Student: The target is a RiboL-PSP-HEPN domain-containing protein from Alphaproteobacteria.

Target sequence: MQHSIESRQRKLDTFFGRANAVKDDELKSDMARYGIVLVCGYVERCVEVIILDRLTTRAQPQVLQFIKTHFKKGTNYDCEAICQLLIRFDQAWSNAFRTTIEANEQWEASLTSAYAIRNSIAHGGEGNKGLPGVEAFYSDCKSIVAALIEATKK

Starting binder: LLLLEARYMNLEATLEMYQYVLRKVRGAVRDLEGRGDRGQEYRFRKELEKIAAGKVRAARREMRETRRAIRRARRRLRRASQ

In silico complex, binder last:
Amino acid sequence: MQHSIESRQRKLDTFFGRANAVKDDELKSDMARYGIVLVCGYVERCVEVIILDRLTTRAQPQVLQFIKTHFKKGTNYDCEAICQLLIRFDQAWSNAFRTTIEANEQWEASLTSAYAIRNSIAHGGEGNKGLPGVEAFYSDCKSIVAALIEATKK
Amino acid sequence: LLLLEARYMNLEATLEMYQYVLRKVRGAVRDLEGRGDRGQEYRFRKELEKIAAGKVRAARREMRETRRAIRRARRRLRRASQ
Repeated sequence: MQHSIESRQRKLDTFFGRANAVKDDELKSDMARYGIVLVCGYVERCVEVIILDRLTTRAQPQVLQFIKTHFKKGTNYDCEAICQLLIRFDQAWSNAFRTTIEANEQWEASLTSAYAIRNSIAHGGEGNKGLPGVEAFYSDCKSIVAALIEATKK
Repeated sequence: LLLLEARYMNLEATLEMYQYVLRKVRGAVRDLEGRGDRGQEYRFRKELEKIAAGKVRAARREMRETRRAIRRARRRLRRASQ
């Protein structure tokens, strides 16, 4: 599980390094839109891998339902959606995650903004976030992922 | 096109995730078989194995399709720059 998350982080770090080296303003703006899509995907994949890793050791019937329902429908895992997902499996996980997120309100705001921009892009909108702002979202999303790992240890 | 490349990276992550799940589940199945346990937990994990394997196959198929689309887009861009 940790190796999969670290592998994704390295790929995104490389992408942002390349994007920051771009001189052309129009291309840099396009790469910021690309970056939003990657950041949202990072959160979604990390939520999935963390939950599946924790559940595969518990032999719970909810694992089958989670996999089946997840394949059918795209999900924006904002912090509230993550809390609602965790309640289905373990209320202590949800309580621990919520406590950490409530202490760091800027993380939740960043993830909500990232999803809103990604959804705007998907419907043909412009997505008006510059590359430094997208990097700030990515930083906060990494913190959210770390909080989820810690909250689900037990 | 940049969006196709983002899609491909996200599909790679999906593939890696389900390959990890599949490895864990197969390890658990092997342990249960080694103990001679063919009960309800064994059947549950065999079913999970089938689902995870199916998702690996679907991700690989989608990656092949996306890779082809990327190649076509790159060819169009090279011709447009000549």

Tutor: All the structures and outcomes here are computed predictions, untested by experiment.

Student: What does phenylalanine in place of the binder's Ala6 do to the strength of the complex?

Tutor: It is predicted to strengthen it greatly. On the binder's first helix, Ala6 lies against target Tyr34, Val37 and Leu38. With phenylalanine the pose shifts, and the ring meets target Phe15, Arg18 and Met31, plausibly burying more nonpolar surface than a methyl group can. This design becomes the reference, the best so far, which the next step builds on and is judged against.

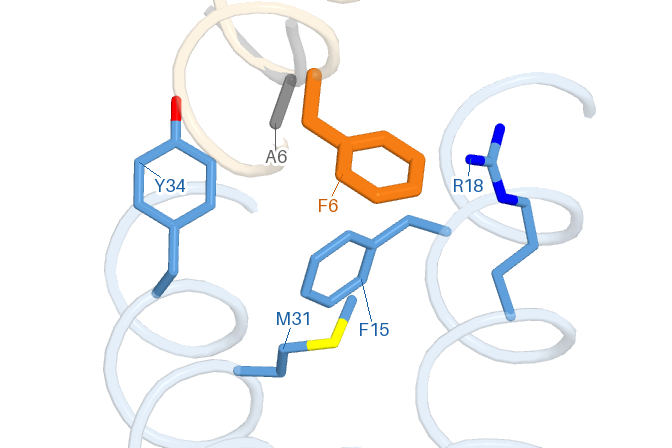
Phenylalanine (new, orange) in place of binder Ala6 (old, gray), overlaid in the new pose, with target Phe15, Arg18, Met31 and Tyr34 in blue. Only one of the repeated predictions is pictured each time, with dashes for its possible hydrogen bonds; the text follows the consensus of the predictions, so the two can differ.

Student: Is glutamine in place of Phe6 likely to hurt the interaction?

Tutor: Yes, it is expected to hurt badly. The binder no longer has a reliable placement. A polar amide is probably a poor replacement for the ring against target Phe15 and Met31, and Phe6 stays.

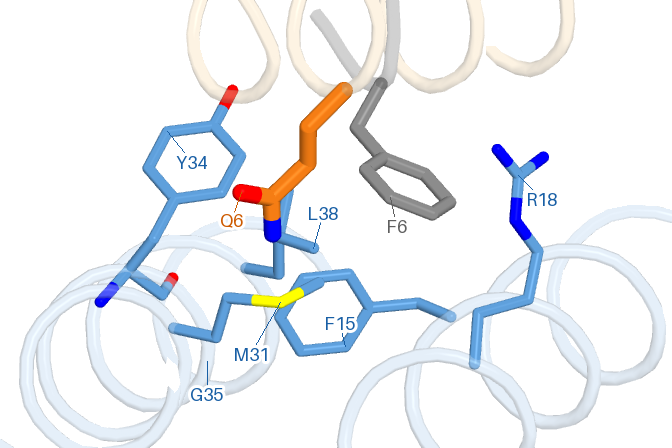
Glutamine in place of binder Phe6, on the reference pose, with target Phe15, Arg18 and Met31.

Student: Is serine in place of the binder's Lys24 bad news for binding?

Tutor: Yes, predicted binding suffers greatly. Lys24, on the first helix, forms a salt bridge with target Asp53 and rests against Thr56. Serine, short and uncharged, keeps no lasting contact, and the binder sits differently. That charge pair may help hold the helix in position.

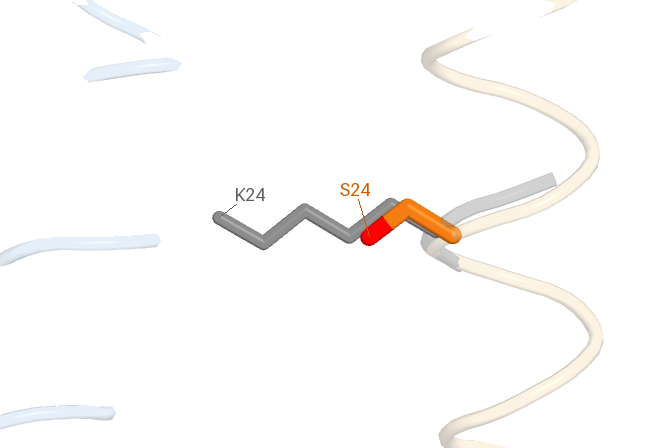
Serine in place of binder Lys24, overlaid in the new pose, with no target residue near enough to draw.

Student: Would glycine in place of the binder's Ala13 disrupt binding?

Tutor: No, modelled binding looks undisturbed. Ala13 sits against target Arg8 and Lys11, which glycine only grazes, while contacts elsewhere come and go. The methyl group seems dispensable, but with no gain the reference keeps it.

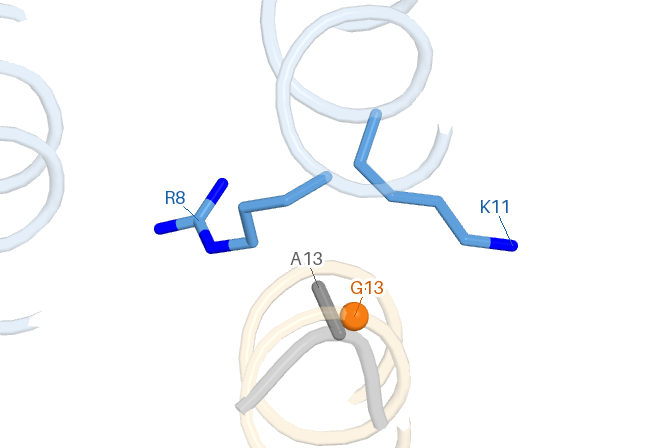
Glycine in place of binder Ala13, with target Arg8 and Lys11.

Student: What do methionine in place of Leu2, histidine in place of Glu16 and asparagine in place of Glu62, together in the binder, do to the complex?

Tutor: They are predicted to weaken it severely, leaving no dependable pose. In the reference, Leu2 touches target Met31, Glu16 hydrogen-bonds to target Ser7, and Glu62 on the second helix has no stable partner. No single substitution can be blamed, and none is kept.

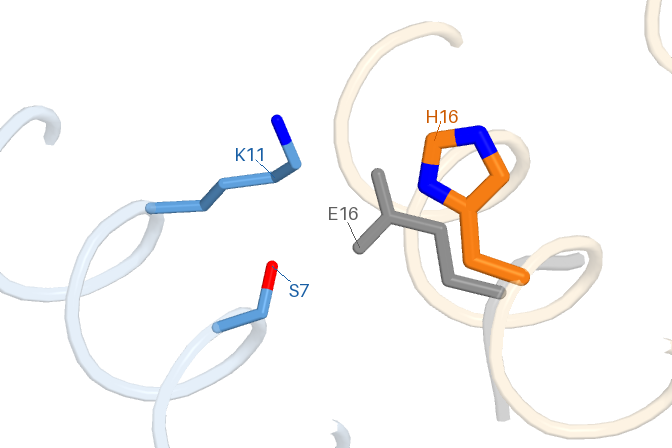
Histidine in place of binder Glu16, on the reference pose, with target Ser7 and Lys11.

Student: Is leucine in place of the binder's Met17 likely to hurt?

Tutor: Yes, the prediction is far worse, and the binder's placement becomes uncertain. Met17 reaches from the first helix in among target Ser4, Arg8, Arg45, Cys46 and Val49. Leucine is also hydrophobic, so the trouble may be its shorter, branched shape.

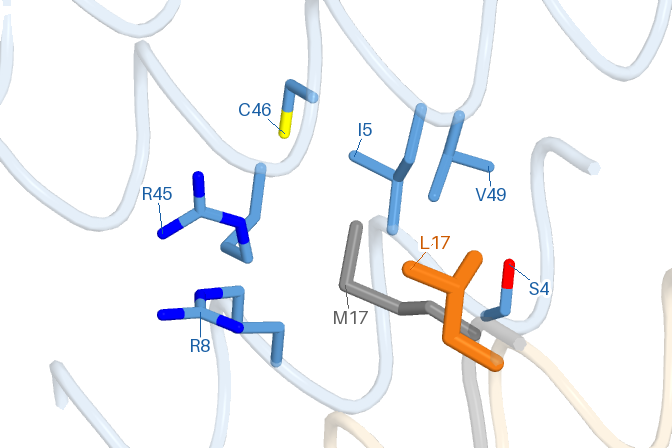
Leucine in place of binder Met17, on the reference pose, with target Ser4, Arg8, Arg45, Cys46 and Val49.

Student: Is aspartate in place of the binder's Asn10 bad news?

Tutor: No, good news: predicted binding rises. Asparagine's hydrogen bond to target Arg8 becomes a salt bridge, and the contact with target Leu38 remains. Aspartate adds a complementary charge in nearly the same shape, which probably explains the gain. Binder Glu16 also takes over from Glu12 in pairing with target Lys11. Asp10 joins the reference.

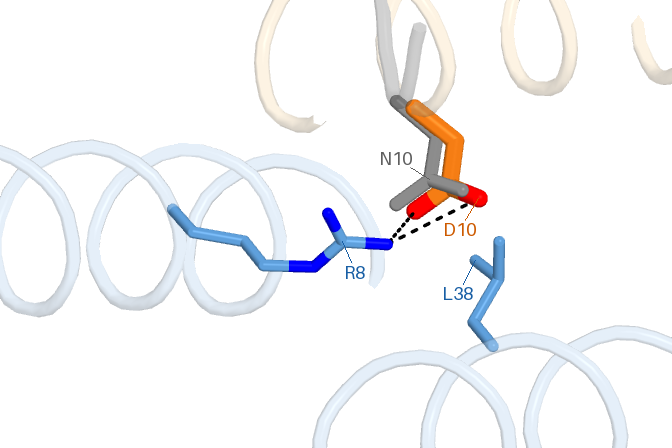
Aspartate in place of binder Asn10, with target Arg8 and Leu38.

Student: Would glutamine in place of Met17 disrupt binding?

Tutor: No, computed binding is about the same. Glutamine keeps target Ser4 and Val49, gives up Ile5, Arg45 and Cys46, and hydrogen-bonds to Arg8. Its similar reach and that new bond may offset the lost packing. Met17 stays.

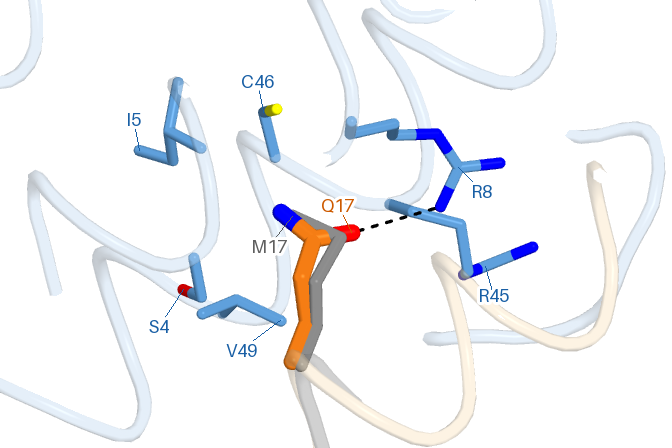
Glutamine in place of binder Met17, with target Ser4, Arg8 and Val49.

Student: What does tyrosine in place of the binder's own Arg45 do to the strength of the complex?

Tutor: Nothing notable is predicted. This second-helix arginine hydrogen-bonds to the backbone of target Thr56. Tyrosine bonds to the backbone of target Leu55, Thr56, Arg58 and Ala59, but some packing elsewhere is lost. More contacts at one position need not improve the whole, and the arginine remains.

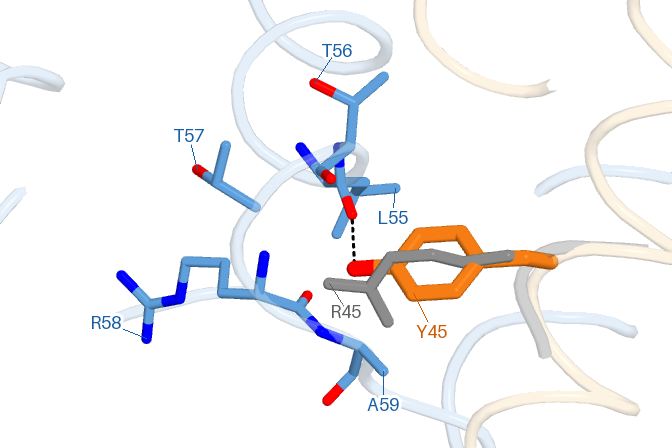
Tyrosine in place of binder Arg45, with target Leu55 through Ala59.

Student: Is aspartate in place of Met17 likely to hurt the interaction?

Tutor: Yes, it is expected to. Aspartate forms a salt bridge with target Arg8 and a hydrogen bond with Ser4, but loses methionine's contacts with Ile5, Arg45 and Cys46. The salt bridge may not repay the cost of drawing a charge out of water into a partly nonpolar site.

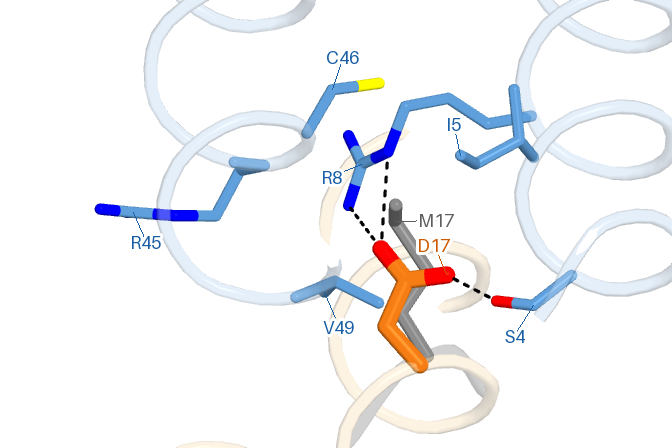
Aspartate in place of binder Met17, with target Ser4, Arg8 and Val49.

Student: The next step gives the binder glutamate in place of Met17, leucine in place of Phe44 and isoleucine in place of Leu48. Is that bad news?

Tutor: Yes, modelled binding suffers. Glu17 pairs with target Arg8 but packs less widely than methionine. On the second helix, Phe44 covers target Leu55, Ala59, Gln60, Pro61 and Leu64, whereas leucine meets Val63, Leu64 and Ile67. Ile48 keeps target Leu55 and Thr56 and adds Leu52. This step alone cannot divide the blame, and all three are dropped.

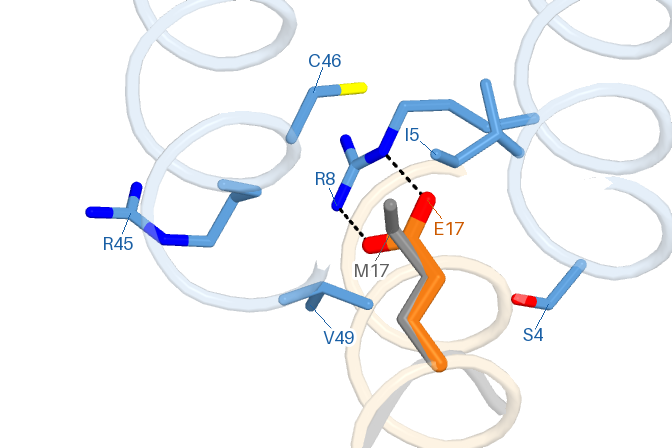
Glutamate in place of binder Met17, with target Ser4, Arg8 and Val49.

Student: Would glutamate in place of Met17 disrupt binding by itself?

Tutor: Yes, predicted binding falls, so it could account for the previous loss. It again pairs with target Arg8 while losing Ile5, Arg45 and Cys46. Since the similarly shaped glutamine is tolerated, the charge is the likely problem.

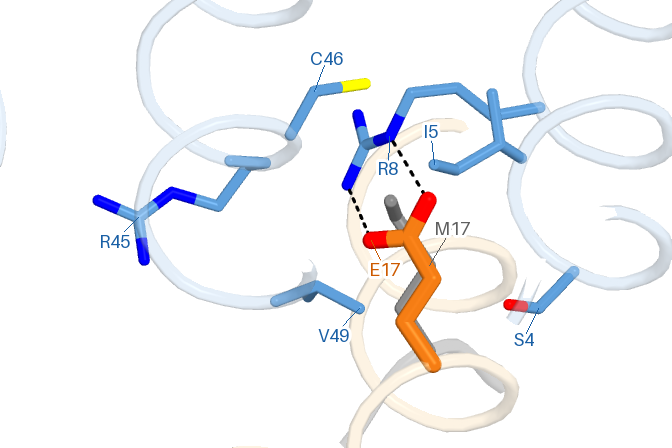
Glutamate alone in place of binder Met17, with target Ile5, Arg8, Arg45 and Cys46.

Student: What do valine in place of Ala28, isoleucine in place of Leu48 and alanine in place of Leu77, all in the binder, do to the complex?

Tutor: Together they are predicted to strengthen it, and all three enter the reference. Position 28 only brushes target Thr56 before and after, Ile48 keeps target Leu55 but loses Thr56, and position 77 has no lasting contact either way. Elsewhere, binder Lys24 gains a hydrogen bond to target Thr57 and binder Phe44 reaches target Val63, while binder Glu47 loses its salt bridge to target Lys68. These contacts do not clearly explain the gain.

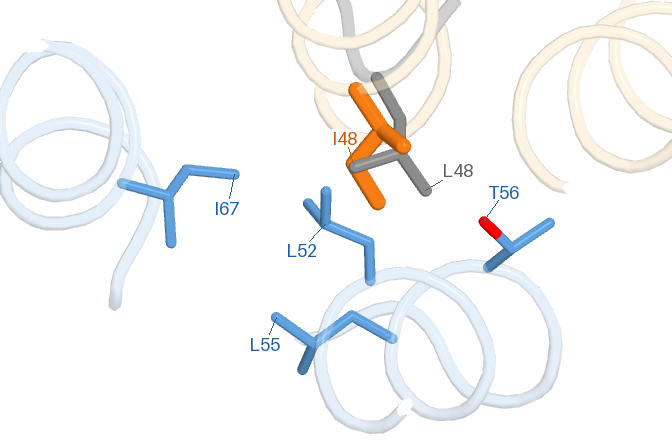
Isoleucine in place of binder Leu48, with target Leu52, Leu55, Thr56 and Ile67.

Student: Is putting leucine back in place of Ile48 likely to hurt?

Tutor: No, the computed interaction stays about the same, although leucine touches target Thr56 and Ile67 as well as Leu55. The previous gain therefore probably owes more to binder Val28, Ala77 or both. The reference keeps Ile48.

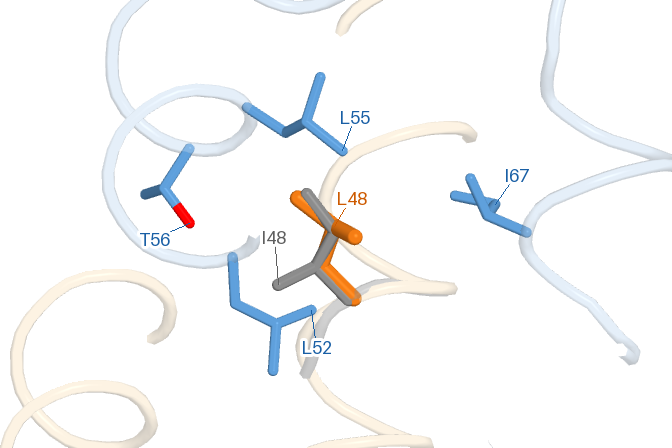
Leucine in place of binder Ile48, with target Leu55, Thr56 and Ile67.

Student: Are tyrosine in place of Ala13, lysine in place of Glu16 and phenylalanine in place of Glu41 bad news for the binder?

Tutor: Yes, predicted binding drops sharply, with no trustworthy pose. In the reference, Ala13 lies against target Arg8, Glu16 bonds to target Ser7 and Lys11, and Glu41 touches target Ala59. Tyrosine might crowd Arg8 and lysine might repel Lys11, but the three effects cannot be separated.

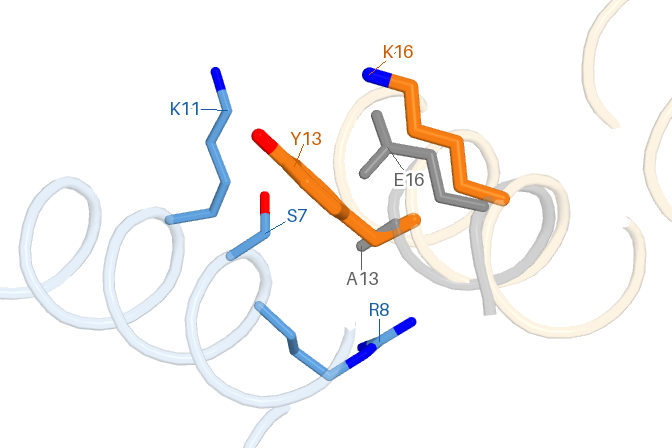
Tyrosine in place of binder Ala13 and lysine in place of Glu16, with target Ser7, Arg8 and Lys11.

Student: Would tryptophan in place of Asp10 disrupt binding?

Tutor: Yes, severe disruption is predicted, and no convincing placement emerges. Aspartate pairs with target Arg8 beside Leu38. Tryptophan removes the charge and brings a large ring that probably does not fit there.

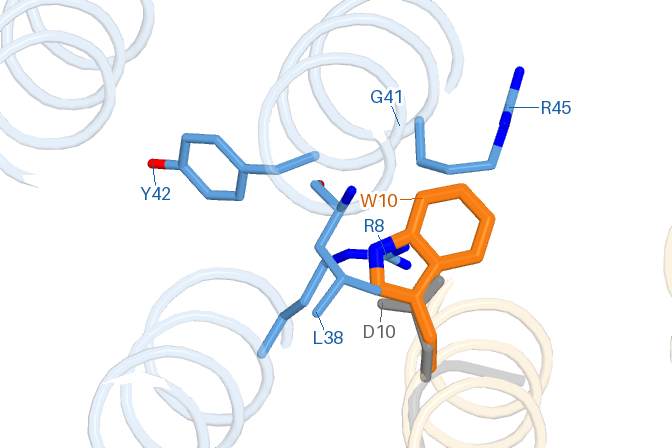
Tryptophan in place of binder Asp10, on the reference pose, with target Arg8, Leu38, Gly41, Tyr42 and Arg45.

Student: What does alanine in place of Met17 do to the strength of the complex?

Tutor: It is expected to weaken it. Alanine retains only target Val49, losing Ser4, Arg8, Arg45 and Cys46. It presumably leaves the site underfilled, so being uncharged is not enough here.

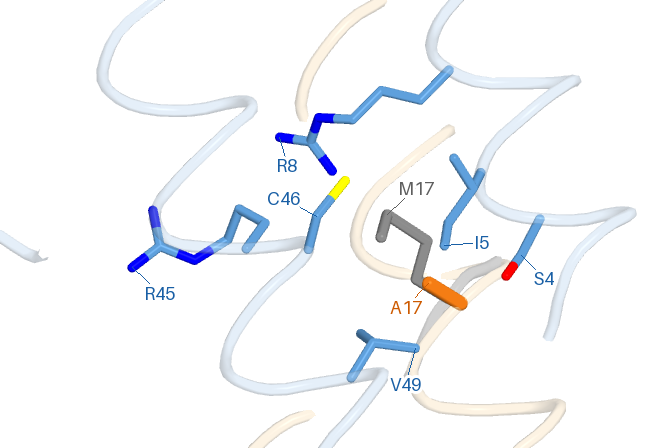
Alanine in place of binder Met17, with target Ser4, Arg8, Arg45, Cys46 and Val49.

Student: Is glutamate in place of the binder's Phe44 likely to hurt?

Tutor: Yes, the modelled interaction is weaker. The ring spans target Leu55, Ala59, Gln60, Pro61, Val63, Leu64 and Ile67, while glutamate touches only Leu64. This largely nonpolar patch seems to offer a carboxylate little.

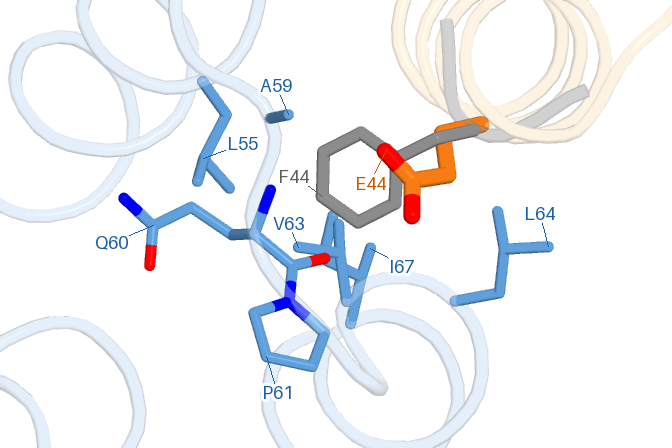
Glutamate in place of binder Phe44, with target Leu55, Pro61, Val63, Leu64 and Ile67.

Student: Is lysine in place of the binder's Glu12 bad news?

Tutor: Yes, predicted binding suffers greatly, and the pose becomes unreliable. Glu12, on the first helix, only skims target Lys11, so direct contacts do not explain so large a loss. Reversing the charge may create repulsion with Lys11, which needs no close contact.

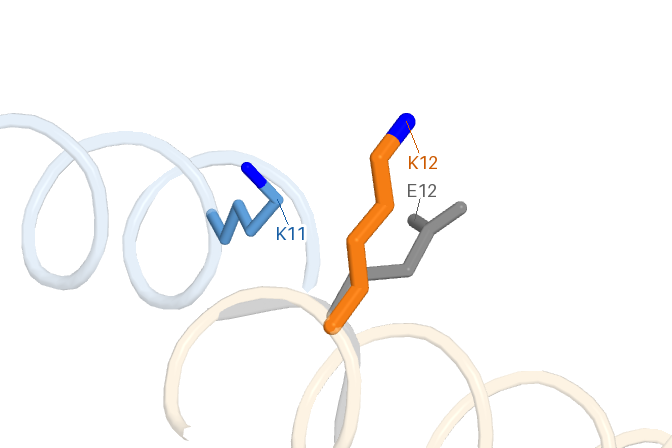
Lysine in place of binder Glu12, on the reference pose, with target Lys11.

Student: Which design is best overall?

Tutor: The one carrying Phe6, Asp10, Val28, Ile48 and Ala77. It is predicted to be far better than the start, with a confidently modelled interface.

Final binder: LLLLEFRYMDLEATLEMYQYVLRKVRGVVRDLEGRGDRGQEYRFRKEIEKIAAGKVRAARREMRETRRAIRRARRRARRASQ

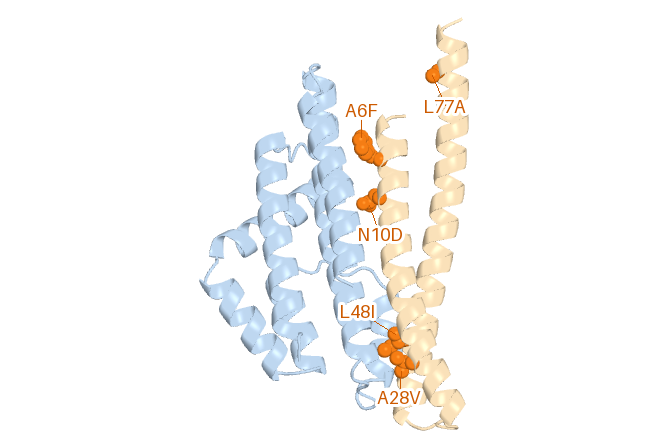
The whole final complex, with the target pale blue, the binder pale orange and side chains that differ from the start as orange spheres.

Student: What does this target want from a binder?

Tutor: On the binder's first helix, the predictions favor an aromatic ring at 6 against target Phe15, Arg18 and Met31, a small acid at 10 for target Arg8, and lysine at 24 for target Asp53. Position 17 does best with a long, flexible, uncharged side chain, methionine or glutamine. On the second helix, they favor phenylalanine at 44 across the target's nonpolar patch from Leu55 to Ile67, while accepting arginine or tyrosine at 45 and leucine or isoleucine at 48.

They argue against alanine or glutamine at 6, tryptophan at 10, serine at 24, an acid at 44, and leucine, alanine or an acid at 17, even when that acid makes a salt bridge. They also disfavor a positive charge at 12, beside the target's Lys11.